# An antibody Fv against Holliday junction resolvase

The target, Holliday junction resolvase: MKRSFNRDEFVGSLDSRQKGARYERELARKFRAEGYDARRGQQYCGANGDADVVGLPGIHVEAKRVDRLQLQNAMDQAVRDARPGELPAVFHRKNNCKTLVTMRIDDWFKIYREWEAGNEVD

The starting Fv, numbered sequentially along each chain: VH: QVQLQESGPGLVQPSQSLSITCTVSGFSLKSFNVHWVRQSPGKGLEWLGVISDDGKPFYNAAFISRLSISKDNSKSQVFFKMNSLQTNDTAIYFCVRPRPFSPNFAYWGQGTLVTVSA VL: DVLMTQTPLSLPVSLGDQASISCRSSQTLLLDGYINFLEWYLQKPGQSPKLLIYKASNRFSGVPDRFSGSGSGTDFTLKISRVEAADLGVYYCFQLYDDPYTFGGGTKLEIK

Predicted complex (target, then binder):
């Protein structure tokens, strides 16, 4: 007995890859607007562990464009893939929502202490 | 003072490889990406690729099969290699750096002319 | 790839004239409704290109205010209010919205 072809499953998988690639380009543009020379990390066939978007110094970027994010899994992936000295961060967005950034609390405080130290009290 | 200077062979025969060295000064290659752009009579200005501050190269898809970019941070040199040259690869080749905190191409080398002729 | 189309290819002027150069992109260069990833460069004879305008309308440091950029989305214009001899050369538009980055074909500003 032949297995039937599931058109909806096939189309859904293709749509998810295109959606992910488009989001990575969107993030790269946002980073360029902020003054970073950023681009997608994968050009044709990415190596395992490469950041999804490169050009943000000191940050390992994982990009997730999904409505139901498994956030801890995404964060664990970012931690595994980050290079020494990089802070892992998950950039993620649902349909019709703005991008959020998730980091581990200790890494977030590394950034916060630099921002706080740069402030001047008038 | 930020400077970039290309050094290339001048004349290359068809089917051979091109090697160009970009020597930089006034900044660290660990801190800035370096892009490659060429200018030819047939196609004008073309972006060819970039090597990131961490040493990872990215290429224009039209050239990815024959282009290799690498660098040596300690020598302040970026290396450009392109295989299988044809006559329409005759161009002026530039290395280019963005300005700080902006992706704009503000710092260009003077360019090196490469002629591909039998 | 984003196709960048410049018109005219050649623009003969007299010194003191106003010049206007058009650039059109095959897709939008507009991010978030207000940031256009469009730049203008001038290449004088024998020199490397020099940045004039970024984000469609912002003059780079040292660029005289007789240069102005305008437009949004897919249609952009560079204007020179009073052409000087130092302004002669080839003008290129450039997009950095999508990889690969692409240039327009150039517009040669030259004396009549």
């Amino acid at each position: 007995m032949k297995r039937s072809f599931n058109r909806d499953e096939f189309v859904g998988s293709l749509d998810s890859r295109q959606k992910g690639a488009r989001y990575e380009r969107e993030l790269a543009r946002k980073f360029r607007a902020e003054g970073y020379d950023a681009r997608r990390g994968q050009q044709y066939c990415g190596a395992n562990g490469d950041a999804d978007v490169v050009g943000l110094p000191g940050i390992h970027v994982e990009a997730k464009r999904v409505d139901r994010l498994q956030l801890q899994n995404a964060m664990d992936q970012a931690v595994r893939d980050a290079r020494p000295g990089e802070l892992p961060a998950v950039f993620h967005r649902k349909n019709n929502c703005k991008t959020l950034v998730t980091m581990r609390i200790d890494d977030w405080f590394k950034i916060y202490r630099e921002w706080e130290a740069g402030n001047e009290v008038d | 003072q930020v400077q970039l200077q290309e050094s290339g062979p001048g004349l290359v025969q068809p089917s051979q490889s091109l090697s160009i060295t970009c020597t930089v000064s006034g900044f660290s290659l660990k801190s800035f990406n370096v892009h490659w752009v060429r200018q030819s009579p047939g196609k004008g200005l073309e972006w060819l690729g970039v090597i990131s501050d961490d040493g990872k190269p990215f290429y224009n898809a039209a050239f990815i099969s024959r282009l290799s970019i690498s660098k040596d941070n300690s020598k302040s040199q970026v290396f450009f290699k392109m295989n299988s040259l044809q006559t329409n690869d005759t161009a002026i080749y530039f290395c280019v750096r963005p300005r700080p905190f902006s992706p704009n191409f503000a710092y260009w080398g003077q360019g090196t002319l490469v002629t591909v002729s039998a | 790839d984003v196709l960048m189309t410049q018109t005219p290819l050649s623009l003969p002027v007299s010194l003191g004239d106003q010049a206007s150069i058009s650039c059109r992109s095959s897709q939008t260069l507009l991010l978030d409704g207000y940031i256009n990833f469009l730049e203008w460069y001038l290449q004088k004879p024998g020199q490397s290109p020099k940045l004039l305008i970024y984000k469609a309308s912002n003059r780079f440091s040292g660029v005289p205010d007789r240069f102005s950029g305008s437009g949004s989305g897919t249609d952009f214009t560079l204007k020179i209010s009073r052409v000087e001899a130092a302004d002669l050369g080839v003008y290129y538009c450039f997009q950095l919205y999508d990889d690969p980055y692409t240039f327009g074909g150039g517009t040669k500003l030259e004396i009549k």

Every structure and outcome here is a computed view of the interface, not a laboratory measurement.

## The CDR-H3 and CDR-L3 loops

What happens with heavy p.Ser102Leu / light p.Leu96Gln? Predicted binding is sharply reduced relative to the reference, the best design so far and at present the starting one. Heavy Ser102 makes a backbone hydrogen bond to target Gly35, and light Leu96 makes one to target Arg32. Any side chain could in principle keep those bonds, so they do not explain why the mutant cannot be placed reliably.

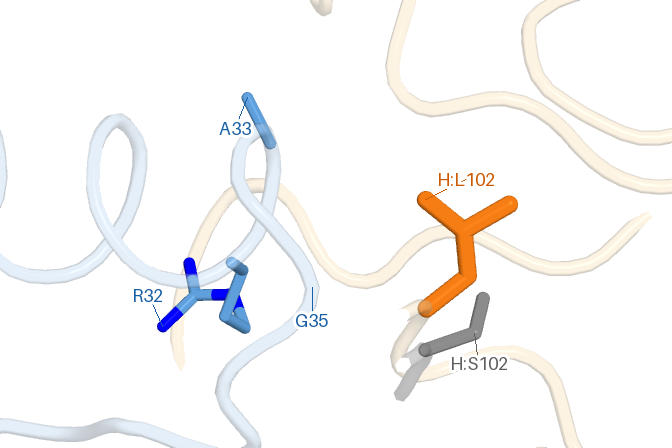
Heavy p.Ser102Leu near target Arg32, Ala33 and Gly35, with the old side chain gray, the new one orange and target residues blue, as in all close-ups. Dashes in these pictures mark polar contacts in a single prediction; the text counts only contacts that most of the models share.

And heavy p.Pro103Leu, next door? It is predicted to be neutral, so the reference stays. Like proline, leucine rests against target Arg32, Gly35 and Asp37, and it also reaches Tyr36. Light Asp99 and Tyr101 gain polar contacts while heavy Asn33 and Val50 give up contacts, and the gains and losses may cancel.

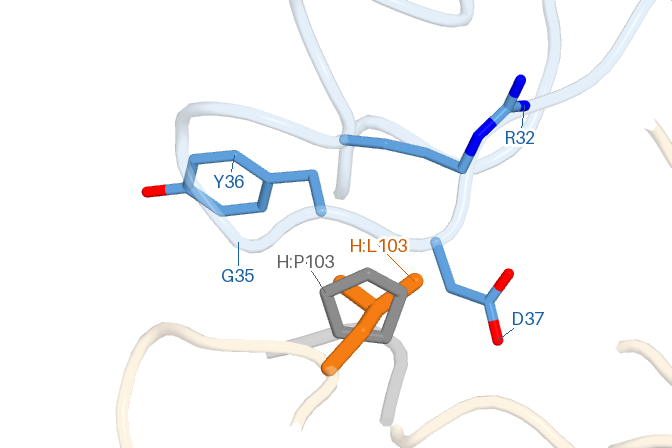
Heavy p.Pro103Leu with target Arg32, Gly35, Tyr36 and Asp37.

How does heavy p.Pro103Arg compare? The predicted effect is strongly negative, and no dependable binding geometry emerges. Arginine might have paired with target Asp37, but target Arg32 borders the same site. Since leucine is tolerated, the likely trouble is the length or positive charge of arginine rather than the loss of proline.

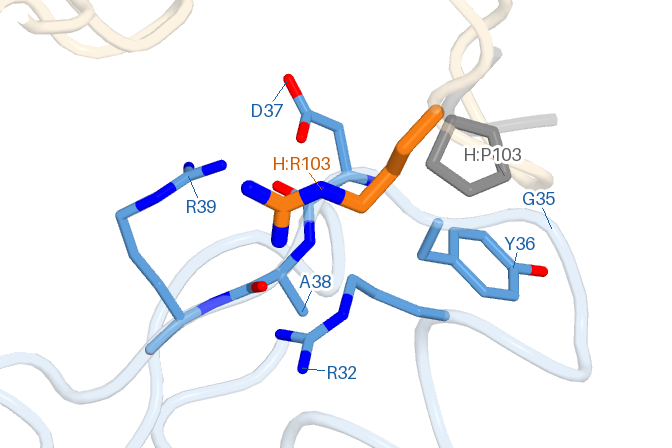
Heavy p.Pro103Arg laid onto the earlier design's pose, with target Arg32 and Gly35 through Arg39.

## The target helix and the loop that follows it

What does light p.Asp32Asn do in CDR-L1? It is predicted to be highly deleterious, and its position on the target becomes uncertain. The aspartate forms a salt bridge with Lys30 on the target helix. Asparagine has nearly the same shape but no charge, which suggests that the charge itself matters.

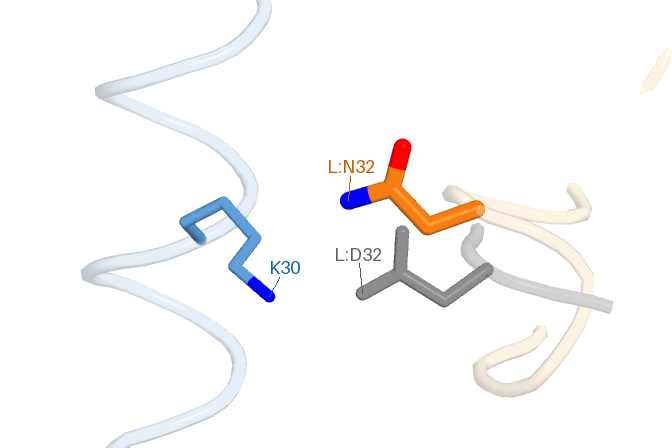
Light p.Asp32Asn laid onto the earlier design's pose, with target Lys30.

Next, how does heavy p.Pro98His / light p.Leu31Pro fare? It is predicted to bind much worse. In the reference, heavy Pro98 lies against target Asp37 and light Leu31 against target Arg29; the mutant has no trustworthy placement. Removing or adding a proline can reshape a loop, but either substitution could be responsible.

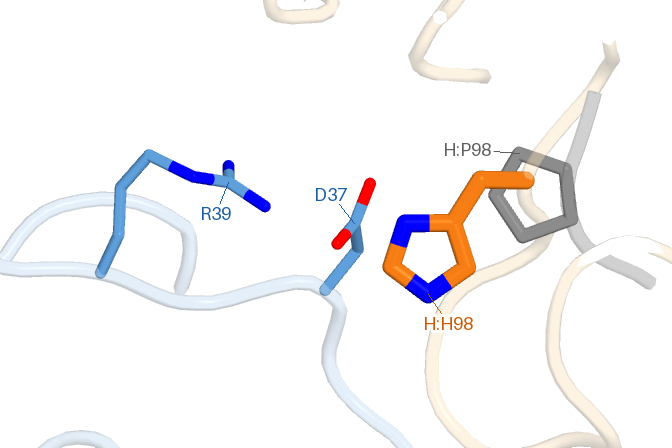
Heavy p.Pro98His laid onto the earlier design's pose, with target Asp37 and Arg39.

What about heavy p.Tyr59Leu / light p.Phe37Gln? Predicted binding is greatly reduced, with the docking left unresolved. Heavy Tyr59 bonds to target Gln43 through its backbone, while light Phe37 covers target Arg29, Arg32 and Ala33. Glutamine is probably a poor replacement for that broad nonpolar ring, though its effect is not isolated.

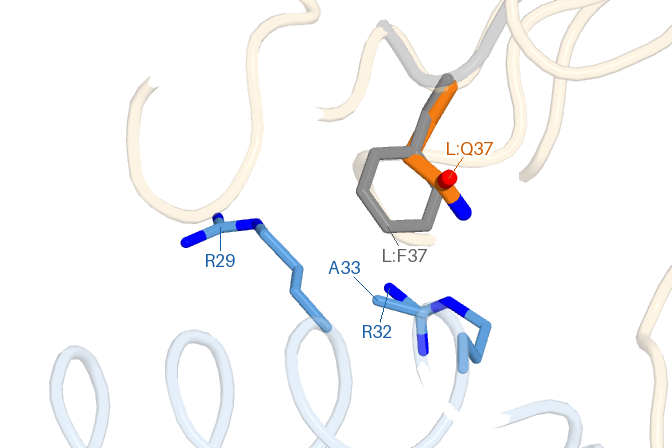
Light p.Phe37Gln laid onto the earlier design's pose, with target Arg29, Arg32 and Ala33.

Where does heavy p.Asn33Asp / p.Phe101Gly lead? To a large negative predicted effect, without a credible complex. Heavy Asn33 hydrogen-bonds to the side chain and backbone of target Asp37, so an aspartate would lose the amide donor and face a like charge. Heavy Phe101 only grazes target Gly35, but glycine could loosen CDR-H3. The starting design remains the reference.

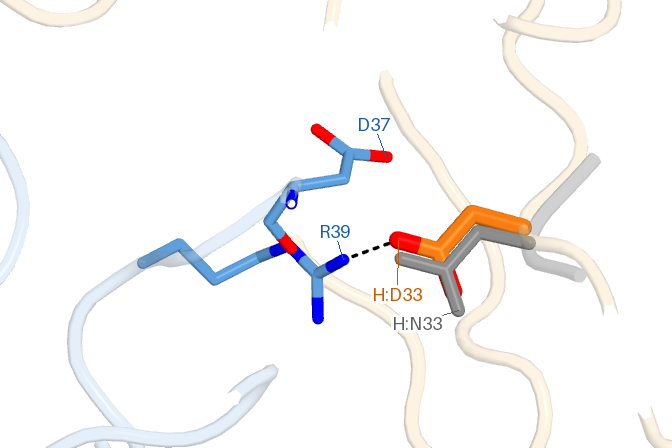
Heavy p.Asn33Asp with target Asp37 and Arg39.

## CDR-H2 and its partner loops

What comes of heavy p.Phe58Trp / light p.Tyr101Asn? The mutant is predicted to bind worse, and its contacts cannot be read with confidence. Heavy Phe58 fits against target Arg39, Gly41 and Val54, while light Tyr101 leans on target Arg32 and hydrogen-bonds to Arg39. Tryptophan may crowd the first site, or asparagine may be too short for the second.

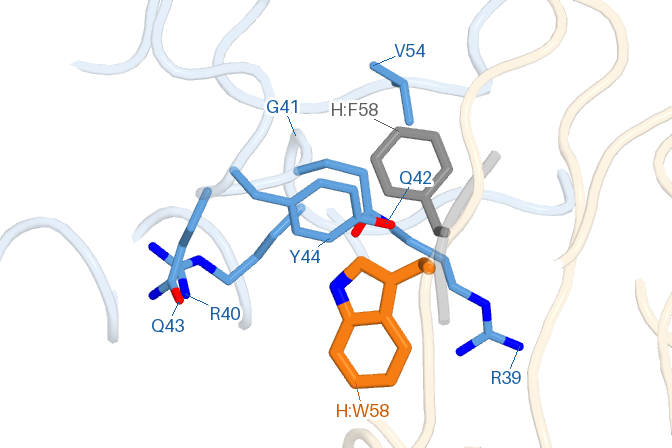
Heavy p.Phe58Trp with target Arg39 through Tyr44 and Val54.

How does heavy p.Ser52Ile / light p.Tyr97Trp turn out? It is predicted to be beneficial and becomes the reference. Heavy Ser52 has no lasting target contact, whereas isoleucine meets target Val54, a natural hydrophobic partner. Light Trp97 keeps the tyrosine's backbone bonds to target Arg29 and Arg32 and still lies along Arg29.

Elsewhere, light Asp99 gains a salt bridge with target Arg39, and heavy Asn33 fits less closely against target Asp37. The new hydrophobic contact is a plausible cause, but the substitutions are not tested apart.

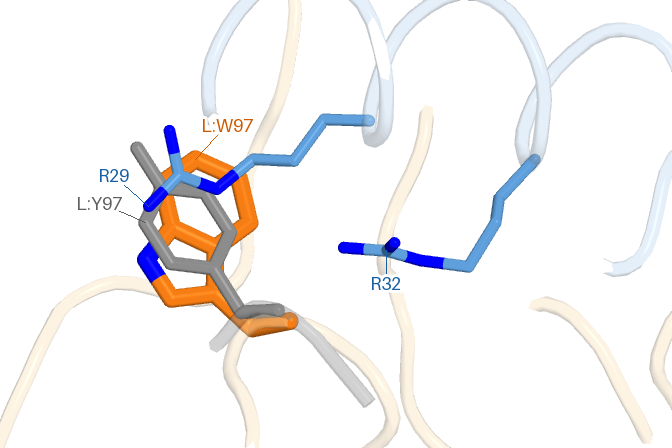
Light p.Tyr97Trp with target Arg29 and Arg32.

On this new background, what does heavy p.Phe58Tyr / p.Pro103His do? Predicted binding is reduced. Tyrosine keeps the phenylalanine's contacts and adds target Gln43. Histidine stays against target Asp37 and engages Arg32, including a hydrogen bond to its backbone, but leaves Gly35. Added contacts evidently guarantee nothing, and these do not clearly explain the decline.

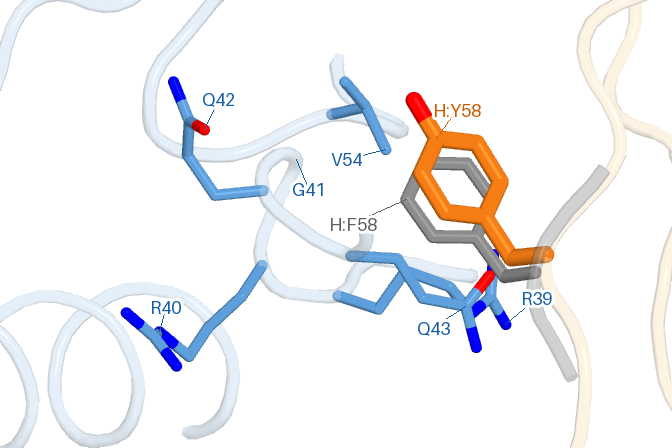
Heavy p.Phe58Tyr with target Arg39 through Gln43 and Val54.

Now, what of heavy p.Asp54Thr / light p.Leu96Met? The predicted effect is positive, and both substitutions are carried forward. Heavy position 54 trades a salt bridge with target Arg83 for simple surface contact. Light Met96 keeps the backbone bond to target Arg32, while light Asp98 loses a salt bridge with target Arg25.

The contacts do not account for the gain, but those bridges appear dispensable. Methionine also keeps light position 96 hydrophobic, unlike the earlier glutamine, though neither is tested alone.

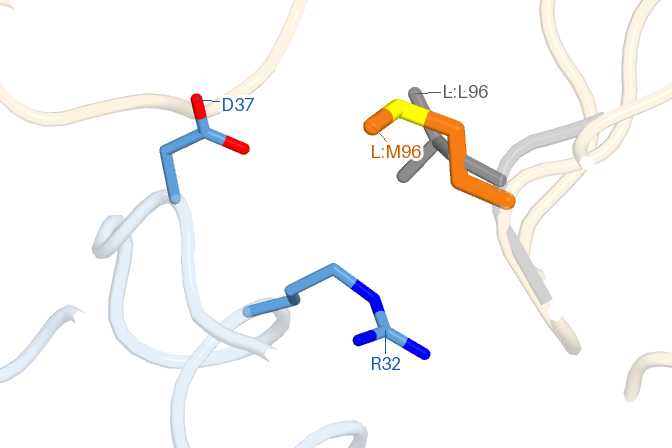
Light p.Leu96Met with target Arg32 and Asp37.

What follows from heavy p.Phe58Ala / p.Phe101Leu? The pair is predicted to be severely deleterious. Alanine gives up target Arg39, Gly41 and Val54 and touches Gln42 instead, while leucine skims target Gly35 as phenylalanine does. Heavy Lys56 ends up near the like-charged target Arg83, and light Lys55 loses its bond to the backbone of target Ala33. Losing the ring at heavy 58 is the likelier cause, although heavy Phe101 may support its own loop.

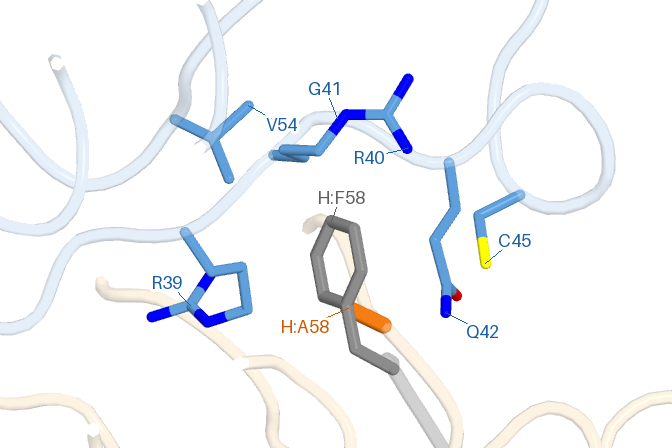
Heavy p.Phe58Ala with target Arg39 through Gln42, Cys45 and Val54.

What does heavy p.Lys56Ser change? Predicted binding is essentially unchanged, and the reference keeps its lysine. That lysine forms a salt bridge with target Asp50 and bonds to the backbone of target Gly41. Serine instead hydrogen-bonds to target Asp50 and Arg83, and heavy Thr54 also bonds to Arg83. Between opposite charges, a neutral hydroxyl seems an adequate substitute.

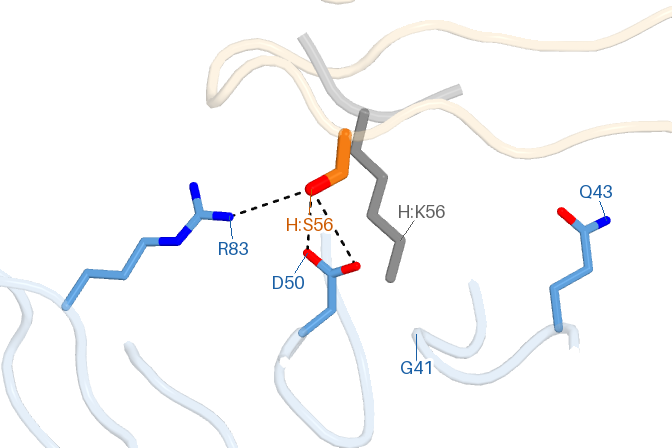
Heavy p.Lys56Ser with target Gly41, Gln43, Asp50 and Arg83.

## The periphery and the surroundings of target Arg39

How does heavy p.Val34Ile / light p.Phe60Ala perform? It is predicted to be neutral and is not retained. Neither position, in CDR-H1 or CDR-L2, holds a steady contact with the target before or after, which probably explains the indifference.

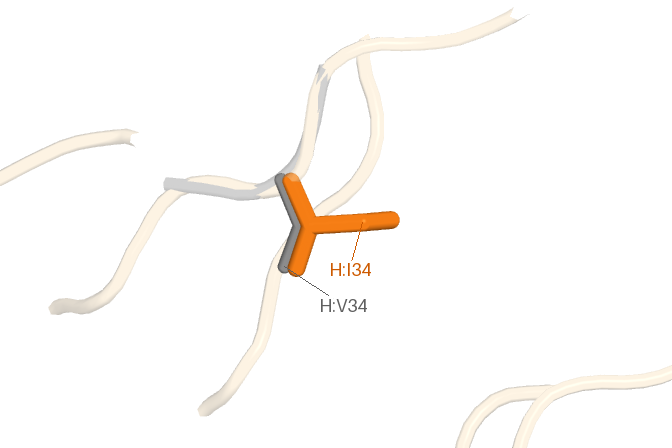
Heavy p.Val34Ile, with no target residue close enough to be drawn.

What is the result of heavy p.Val50Arg / light p.Asp98Glu? This mutant is predicted to bind far worse. Heavy Val50 sits against target Arg39, and arginine keeps that contact while bringing positive charges together. Light Glu98 forms a salt bridge with target Arg29, which the aspartate only brushes. Repulsion plausibly outweighs the new bridge, though the pair cannot prove it.

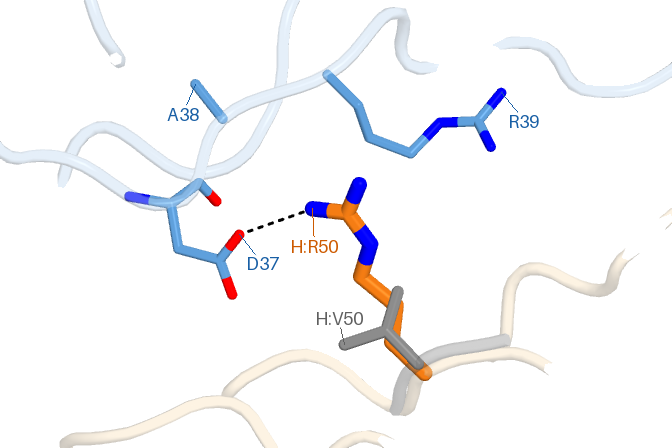
Heavy p.Val50Arg with target Asp37, Ala38 and Arg39.

And what about light p.Asp99Glu in CDR-L3? Predicted binding is improved, making this the reference. Glutamate keeps the salt bridge with target Arg39 and now also lies against that residue, while light Asp98 gains a bridge with target Arg29. The extra methylene probably lets the acid fit more snugly without sacrificing its charge.

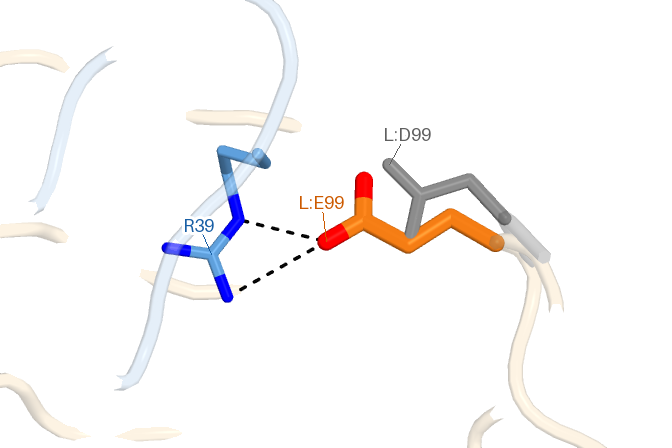
Light p.Asp99Glu with target Arg39.

## What the target wants

The best design overall carries heavy p.Ser52Ile / p.Asp54Thr and light p.Leu96Met / p.Tyr97Trp / p.Asp99Glu. It is predicted to bind far better than the start, with moderate confidence in the modelled interface.

Its sequence: VH: QVQLQESGPGLVQPSQSLSITCTVSGFSLKSFNVHWVRQSPGKGLEWLGVIIDTGKPFYNAAFISRLSISKDNSKSQVFFKMNSLQTNDTAIYFCVRPRPFSPNFAYWGQGTLVTVSA VL: DVLMTQTPLSLPVSLGDQASISCRSSQTLLLDGYINFLEWYLQKPGQSPKLLIYKASNRFSGVPDRFSGSGSGTDFTLKISRVEAADLGVYYCFQMWDEPYTFGGGTKLEIK

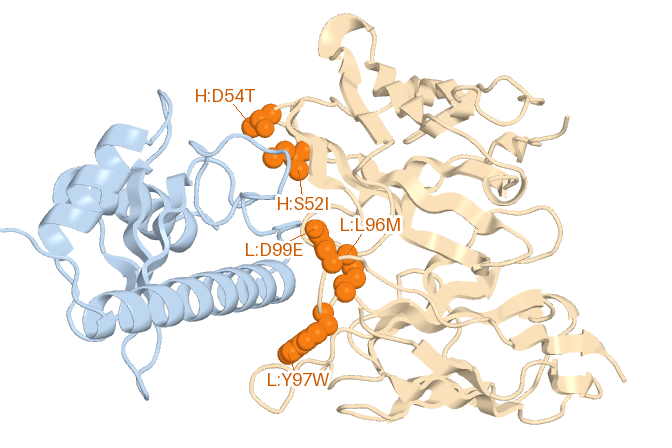
The final complex, target pale blue and binder pale orange, with side chains that differ from the start as orange spheres.

The predictions favor acids facing the target's basic residues: light Asp32 at Lys30 and light Glu99 at Arg39, each supported by a single substitution, with light Asp98 at Arg29. Target Asp37 appears to want hydrogen bonds from heavy Asn33 and His35.

They also favor nonpolar cover, though here the evidence comes mostly from paired substitutions. Light Leu31, Phe37, Trp97 and Tyr101 lie along the target helix, and heavy Val50, Ile52 and Phe58 cover target Arg39 and Val54. Heavy 103 accepts proline or leucine, heavy 56 accepts lysine or serine, and light 96 seems best kept hydrophobic.

The predictions argue against neutralizing light Asp32 or placing arginine at heavy 103. More tentatively, avoid a positive charge at heavy 50, an acid at heavy 33, and the removal of aromatic rings that cover the target.